# Fitting a minibinder to HolC

How does a small protein hold a patch where oily side chains lie among charges and backbone groups that would be just as comfortable in water? This site on HolC, the chi subunit of DNA polymerase III from Pseudomonadota, poses that problem. A binder has to cover aromatic rings while giving a partner to any polar group it buries.

Target sequence: MAEVSFYILPSESLEERYLFACKLIEKAYRSGSFCYVLTDSAEQSRTIDDLLWTFRAGSFIPHQIYTGEPPDIARDGVYAAGSPGASAATEKVILIGSLDAPEHWQKVLFNLSSRYPDVGPQTERILEILDNSETTKEAGRNRYRRYQQSGMPVTTHKDW

Starting binder, 88 residues: SEIEEAKKKYPSFEAAVEALLQKKILVSEGMTPEEAFKQLKELLLIHEVVRSKVIRRRIRFLLKQIRKQFPDDPEVQKKVEELLREVQ

Here is the predicted structure of the unmutated complex.
């Protein structure tokens, strides 16, 4: 059963929201999870993609944009679980996209979109990262209700 | 050779990532062109021996930063375009 954490920043700043998201993504990456960042659009995906390179001086968190094609072992140095000739070991990268997370990236979901994510049986954590704008909070409250109605434990954090 | 030593130093994607996290490679305001291209030297070497899409994308990102930082330097622009073609 997935655990849901809502992080509600005190500011309406989208930049502060995205910087906080990058810090949490870095923490999750170092804990060994195949993480997915769900966005609303290709433009939002590109913004997060660029920010993960720059949010911390000398940042290097392996990541790439997901457009629906599976990672290519031969050119990219990324292995998915179940790839031909490979054991279950995969190279850890963060995927960022507006499509639902591919199967092997559903364990930890970062939701920067307005949508309810596709929660699979393997999903362990959902991180909801919200700024303090009314539009973002209203959409987030609708997702909060859906998580609770689905029986997921939900925790809310306010970061001051 | 540098390549043979790099193969020993970076035998895997995970080894390359760990090393890159320690090196803190960046292009910042105030760097000379020489300093900026020096930041790329190790990345280019790692790319030669690991062939990772992630490392290639990091190199291309830094090259685009260098291109923006030195818009009026034709030697920098030429070198950036050459390297962008090589790591495509």
């Amino acid at each position: 059963m997935a655990e849901v954490s809502f992080y509600i920043l005190p500011s309406e700043s989208l930049e502060e929201r995205y910087l906080f998201a990058c810090k949490l993504i870095e923490k999750a990456y170092r804990s060994g999870s195949f993480c997915y960042v769900l966005t609303d659009s290709a433009e939002q995906s590109r913004t997060i993609d660029d920010l993960l390179w720059t949010f911390r001086a000398g940042s290097f968190i392996p990541h790439q944009i997901y457009t629906g094609e599976p990672p290519d072992i031969a050119r990219d140095g990324v292995y998915a679980a179940g790839s031909p000739g490979a054991s279950a070991a995969t190279e850890k990268v963060i995927l960022i996209g507006s499509l639902d997370a591919p199967e092997h990236w559903q364990k930890v979901l970062f939701n920067l979109s307005s949508r309810y994510p596709d929660v699979g049986p393997q999903t362990e954590r959902i991180l909801e990262i919200l700024d303090n704008s009314e539009t973002t909070k209203e959409a987030g409250r609708n997702r909060y209700r859906r998580y609770q109605q689905s029986g997921m434990p939900v925790t809310t954090h306010k970061d001051w | 050779s540098e390549i043979e030593e790099a193969k020993k130093k970076y035998p895997s994607f995970e080894a390359a990532v760990e090393a890159l996290l320690q090196k803190k490679i960046l292009v910042s305001e105030g760097m000379t062109p020489e300093e900026a291209f020096k930041q790329l030297k190790e990345l280019l070497l790692i790319h030669e021996v690991v062939r990772s899409k992630v490392i290639r994308r990091r190199i291309r990102f830094l090259l685009k930063q260098i291109r923006k930082q030195f818009p009026d330097d034709p030697e920098v622009q030429k070198k950036v375009e050459e390297l962008l073609r090589e790591v495509q």

All structures and binding outcomes here are computational estimates, and none has been measured. Each variant is built from, and compared with, the best design so far, called the parent sequence. Mutations always refer to the binder.

## 1. F13Y/R57H/F61G

Q: Is F13Y/R57H/F61G a predicted gain, a loss, or neutral for binding?

A: A large predicted loss. In the parent sequence, F13 rests on the target's P62 and E91, and F61 covers the target's W53 and T54. R57 forms a salt bridge to target D49 and a hydrogen bond to the backbone of target H63. The variant has no reliable placement. Glycine removes a whole ring, and histidine lacks arginine's reach and dependable charge, so several causes are plausible.

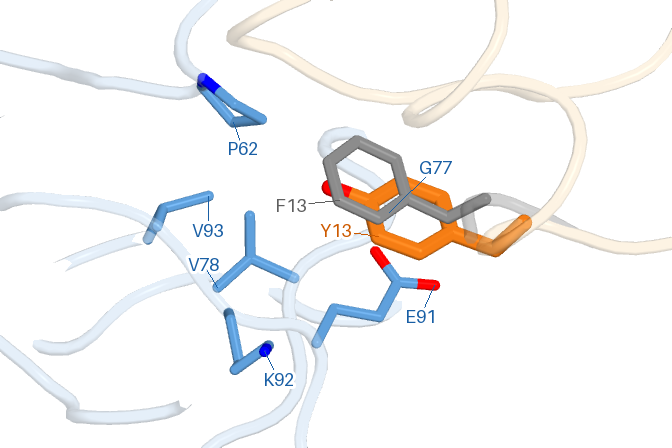
F13Y overlaid on the parent's pose near target P62 and E91, with the old side chain gray, the new one orange and target residues blue. In every panel, a dashed line is a polar contact in that particular model; the description keeps to bonds found in a majority of the models.

## 2. S52H/R58E/F61L

Q: Does S52H/R58E/F61L weaken predicted binding?

A: Yes, sharply. S52 has no steady partner, but R58 hydrogen-bonds to the backbone of target W53 and S59 and lies against target W53 and F60. Glutamate cannot donate those bonds, and leucine at 61 offers less flat surface than phenylalanine. Either could explain why no convincing complex emerges.

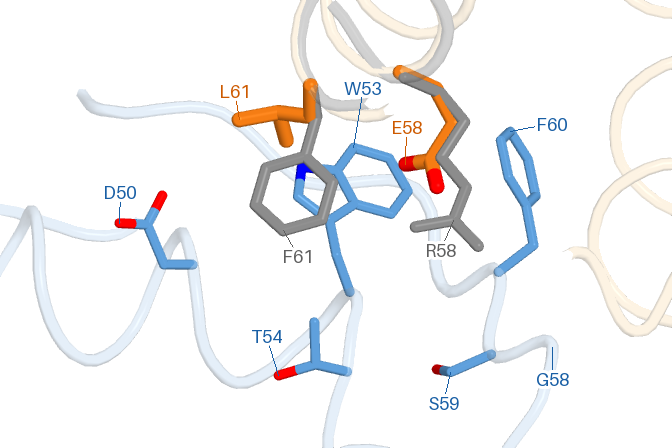
R58E/F61L overlaid on the parent's pose beside target W53, T54, S59 and F60.

## 3. L20M/S52N

Q: Which way does predicted binding move with L20M/S52N?

A: Downward. L20, in the second helix, sits against the target's F60, while loop residue S52 makes no lasting contact. The variant's position is uncertain. Flexible methionine may fit the ring less snugly, though asparagine could also disturb the loop.

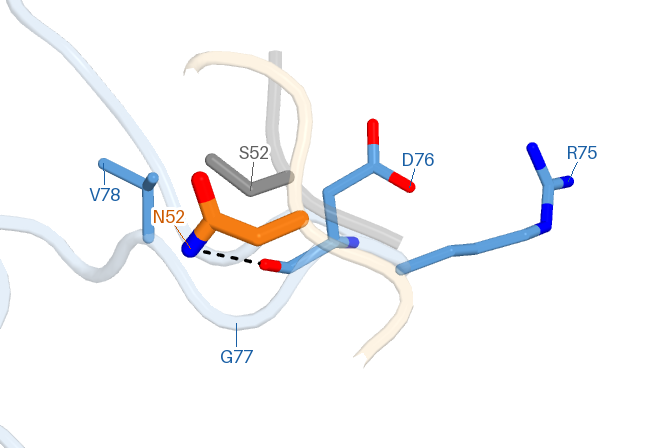
S52N near target R75, D76 and G77.

## 4. F13H/R51Y

Q: Would swapping the parent sequence for F13H/R51Y improve our hit?

A: No, it is a predicted setback. The parent's F13 meets target P62 and E91, and its R51 only grazes target D76. With no dependable binding arrangement to inspect, we can only suspect that polar histidine suits the proline surface poorly, or that the lost positive charge matters.

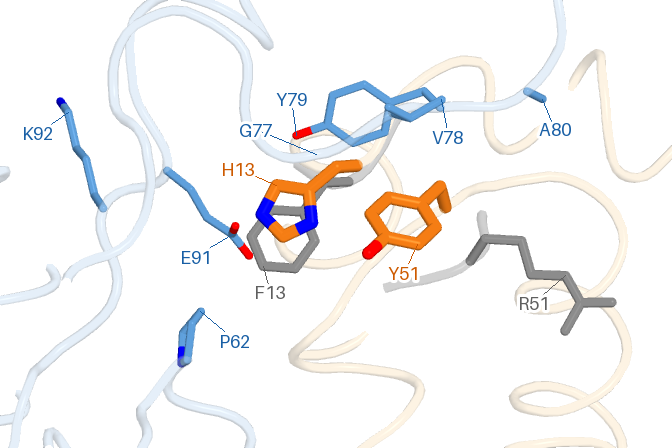
F13H/R51Y near target P62, G77, V78 and E91.

## 5. E14R

Q: Say we engineer E14R into the binder. Do we expect a gain, a loss, or no real change?

A: A predicted loss. E14 only brushes the target's T90, yet reversing its charge leaves the binder without a clear docking position. So faint a contact does not explain the result.

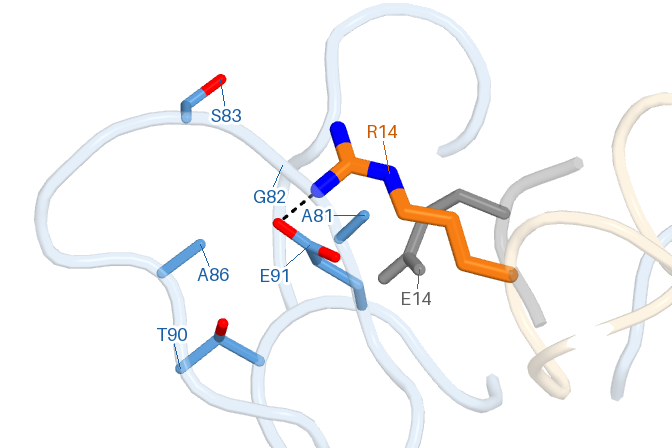
E14R near target A81, T90 and E91.

## 6. K23G/L26E/F61N

Q: Does K23G/L26E/F61N raise, lower, or preserve predicted binding?

A: It lowers it greatly. K23 has no steady partner, L26 leans on target A57 and G58, and F61 covers target W53 and T54. The modelled complex becomes unreliable. Two oily contacts turn polar while glycine may loosen the second helix, and these effects cannot be separated.

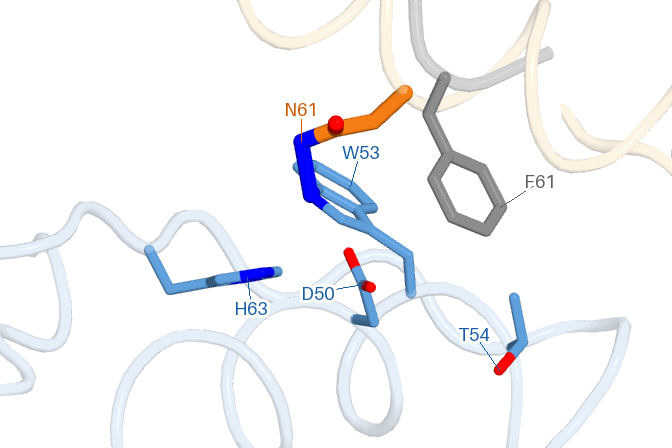
F61N beside target D50, W53 and T54.

## 7. F13Y/E14D/S52N

Q: Does F13Y/E14D/S52N count as a gain, a loss, or neutral?

A: A large predicted loss, with no trustworthy pose. Of the original residues, only F13 packs firmly, against target P62 and E91. Tyrosine's hydroxyl may be awkward there, and aspartate favors helices less than glutamate. However, F13Y and S52N have each appeared only alongside other mutations, so blame remains shared.

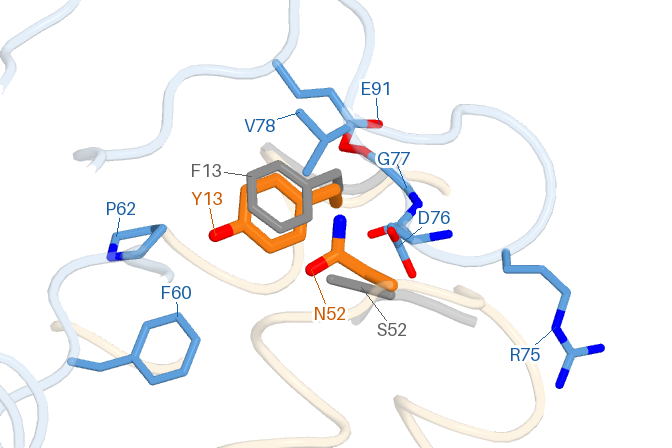
F13Y/S52N overlaid on the parent's pose near target P62, D76 and E91.

## 8. I3L/V54S

Q: Is I3L/V54S expected to weaken binding?

A: Yes, it is. I3 has no regular contact with HolC, whereas V54 nestles against target F60 and P62. No firm placement is found for the variant. The likelier cause is serine, which lacks the branched shape that covers those rings.

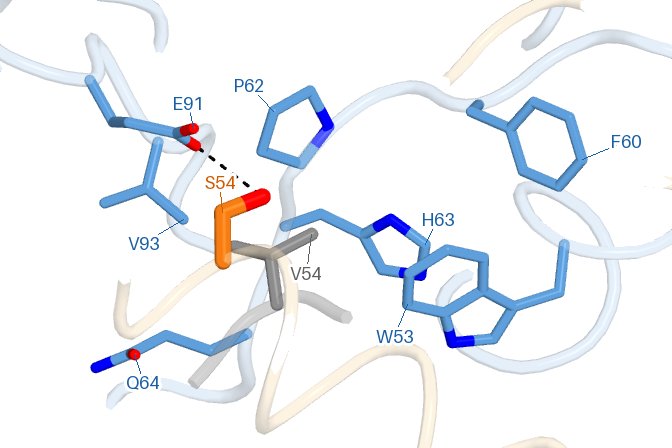
V54S beside target F60, P62 and E91.

## 9. L26F

Q: In which direction does L26F move predicted binding?

A: Upward. Phenylalanine touches the same target residues as leucine, A57 and G58. With little or no side chain, these leave the target's loop backbone accessible, and a broad ring probably covers it better. L26F enters the parent sequence.

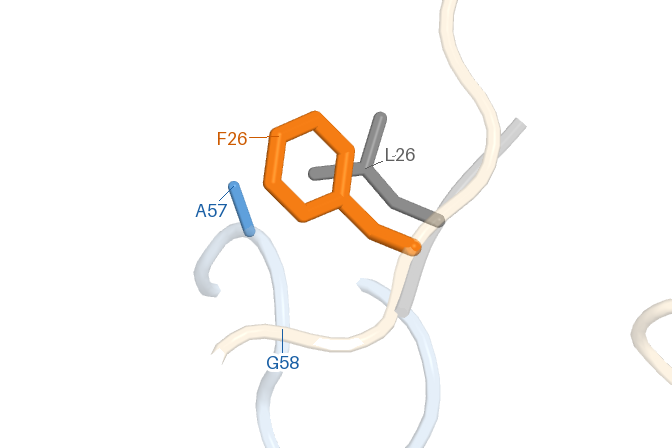
L26F against target A57 and G58.

## 10. F13K/V17A

Q: Would replacing the parent sequence with F13K/V17A be an improvement?

A: No, a major predicted setback. F13 contacts target P62 and E91, and V17, a helical turn away, contacts target Y29, F60 and P62. The variant finds no convincing seat. Lysine might seem a natural partner for E91, but together the mutations probably strip too much nonpolar cover from P62.

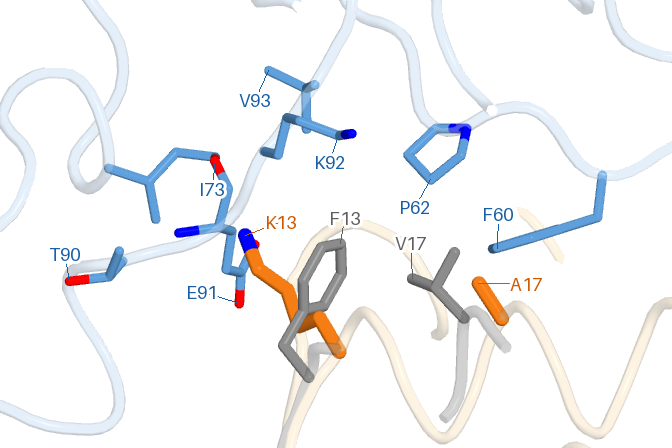
F13K/V17A overlaid on the parent's pose near target F60, P62 and E91.

## 11. F13H/F26L

Q: Say we introduce F13H/F26L. Gain, loss, or no real change?

A: A large predicted loss. F26L returns the weaker leucine to the position facing target A57 and G58, making this simply the starting binder with F13H. The starting binder has a defined pose and this variant does not, which points to histidine as a poor replacement beside target P62 and E91.

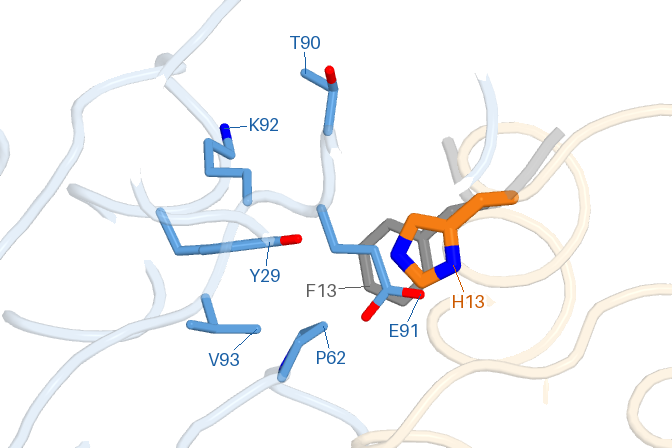
F13H overlaid on the parent's pose near target P62, T90 and E91.

## 12. V54T/D72N

Q: Is V54T/D72N predicted to raise, lower, or preserve binding?

A: To raise it. Threonine keeps valine's branched shape and its contacts with target F60 and P62, while adding hydrogen bonds to target E91 from both side chain and backbone. The backbone of binder K53 also bonds to E91. Position 72 has no steady contact before or after, so V54T is the probable contributor, though it is not tested alone. Both mutations carry forward.

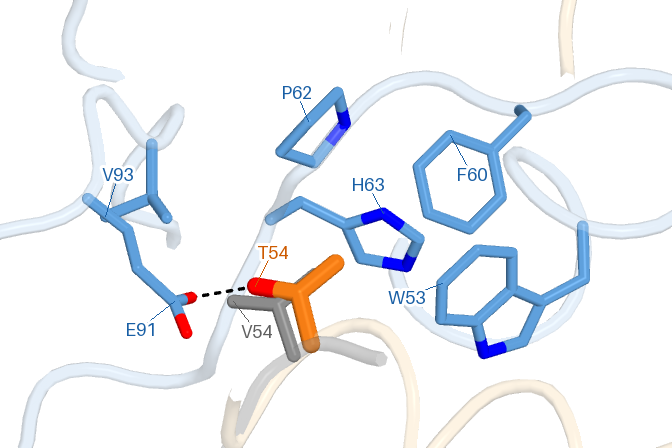
V54T among target F60, P62 and E91.

## 13. K24R/T54D

Q: How should we label K24R/T54D: gain, loss, or neutral?

A: As a large predicted loss. K24 hardly reaches target G58, but the binder's T54 both packs on target F60 and P62 and bonds to target E91. The variant cannot be placed with confidence. Aspartate presumably repels E91 and, like serine earlier, lacks the methyl group that valine and threonine offer the rings.

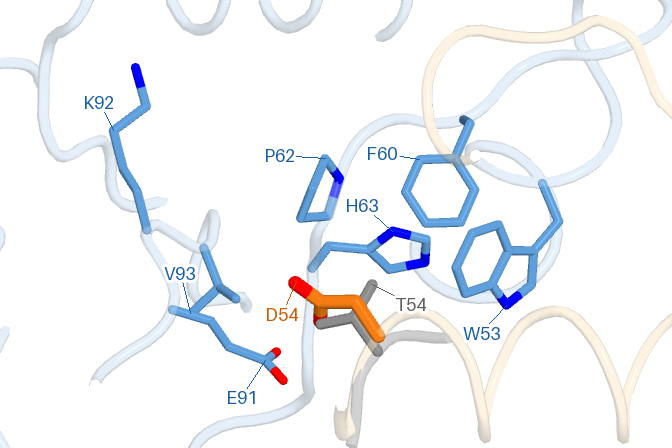
T54D overlaid on the parent's pose beside target F60, P62 and E91.

## 14. V17I/L21Q/K53P

Q: Does V17I/L21Q/K53P weaken binding in the model?

A: No, it is predicted to strengthen it. I17 keeps valine's contacts with target F60 and P62 using a larger side chain. Q21 still lies against F60 and adds a hydrogen bond to its backbone, which leucine's side chain cannot make. P53 gives up lysine's backbone bond to target E91 and only skims that residue.

The binder also shifts. Its R57 leaves target D49 and W53 to pack against and hydrogen-bond with target Q64, its F61 gains target D50, and its T54 loses the backbone bond to E91. No single mutation can claim the benefit, and all three are kept.

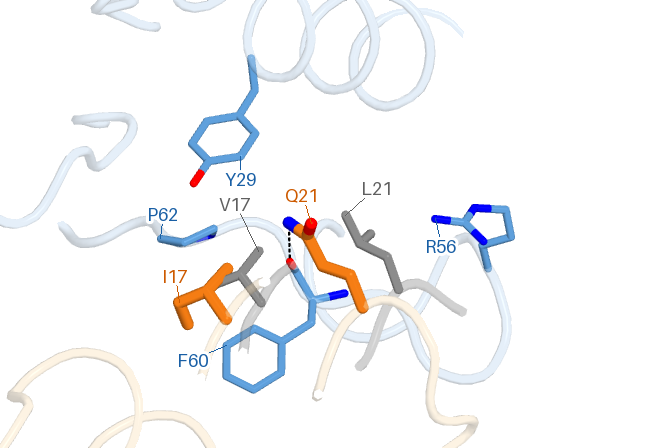
V17I/L21Q near target Y29, F60 and P62.

## 15. F13L/P53K/Q69L

Q: Where does predicted binding go with F13L/P53K/Q69L?

A: Nowhere; it stays about flat. As the binder shifts, L13 trades target P62 for G77 while keeping E91. K53 forms a salt bridge with target D76, and the backbones of binder residues 53 and 54 bond to E91 again. Position 69 stays out of contact. The added bonds bring no net benefit, perhaps because lost packing offsets them, and the parent sequence stands.

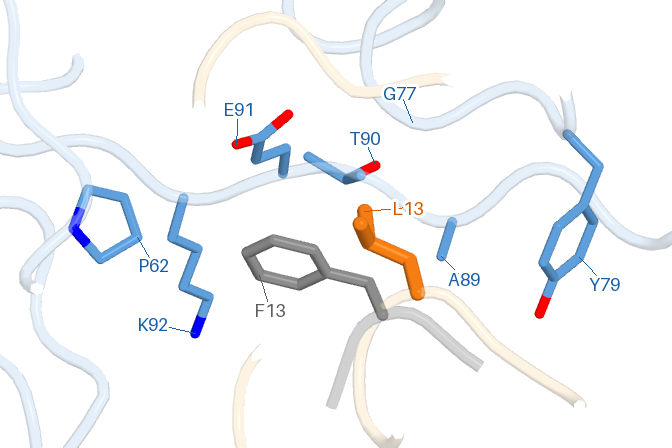
F13L near target P62, G77 and E91.

## 16. F13P/S28K

Q: Would exchanging the parent sequence for F13P/S28K improve our hit?

A: Yes, a predicted improvement. P13 packs against target A89 in place of P62 and E91, so a ring as large as phenylalanine's is evidently dispensable here. Position 28 has no steady partner either way, and binder R57 loses its bond to the backbone of target H63. These contacts do not explain the gain, although proline might steady the beginning of the second helix. Both mutations are retained.

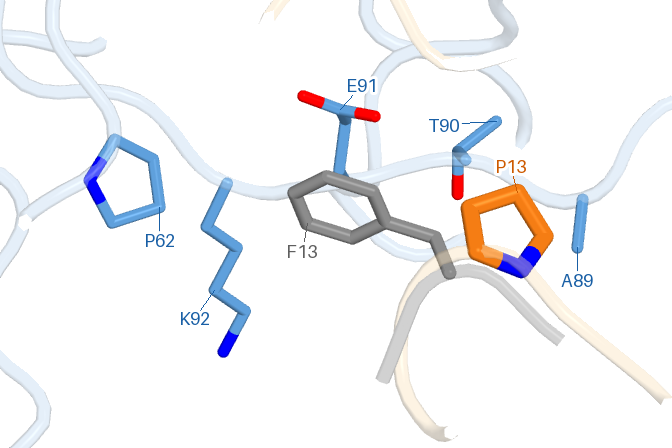
F13P near target P62, A89 and E91.

## 17. I17V/T54V

Q: Say we build in I17V/T54V. Is the expected result a gain, a loss, or no real change?

A: A predicted loss. In the current parent sequence, I17 reaches target F60, P62 and E91, whereas V17 reaches only F60. V54 still packs on F60 and P62 but forfeits threonine's side-chain and backbone bonds to E91. Binder L43 also loses touch with F60. This double reversal supports isoleucine and threonine as a pair without ranking them.

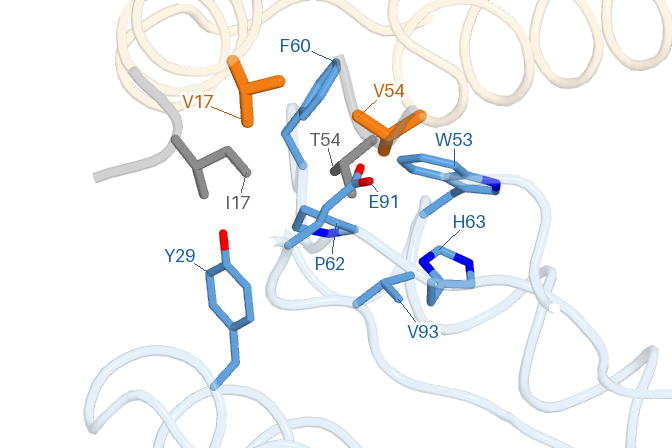
I17V/T54V beside target F60, P62 and E91.

## What HolC asks of a binder

The best design is variant 16, which carries F13P/V17I/L21Q/L26F/S28K/K53P/V54T/D72N. It is predicted to bind far better than the starting binder, with a confidently modelled interface.

Final sequence: SEIEEAKKKYPSPEAAIEALQQKKIFVKEGMTPEEAFKQLKELLLIHEVVRSPTIRRRIRFLLKQIRKQFPNDPEVQKKVEELLREVQ

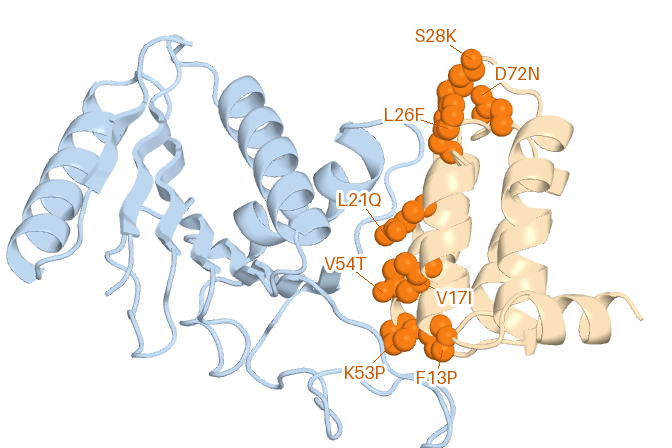
The final complex, with the target pale blue, the binder pale orange and side chains that differ from the start as orange spheres.

The predictions favor a nonpolar collar around the target's F60, supplied by binder I17, L20, L43 and I55, with I17 also reaching target P62. They favor aromatic rings on the flanks: binder F26 over target A57 and G58, and binder F61 over target D50, W53 and T54. Position 13 accommodates a compact nonpolar residue, with proline meeting target A89.

The favored polar residues pack as well as bond. Binder T54 touches target F60 and P62 while bonding to E91, which binder S52 also engages. Q21 lies on target F60 and bonds to its backbone and to target Y29. Binder R58 packs against target W53 and bonds to its backbone, and binder R57 pairs with target Q64.

The predictions argue against arginine at binder position 14 and histidine at 13. More tentatively, since these mutations come in groups, they discourage tyrosine or lysine at 13, shrinking 17, serine or aspartate at 54, an acid at 26 or 58, and removing the ring at 61.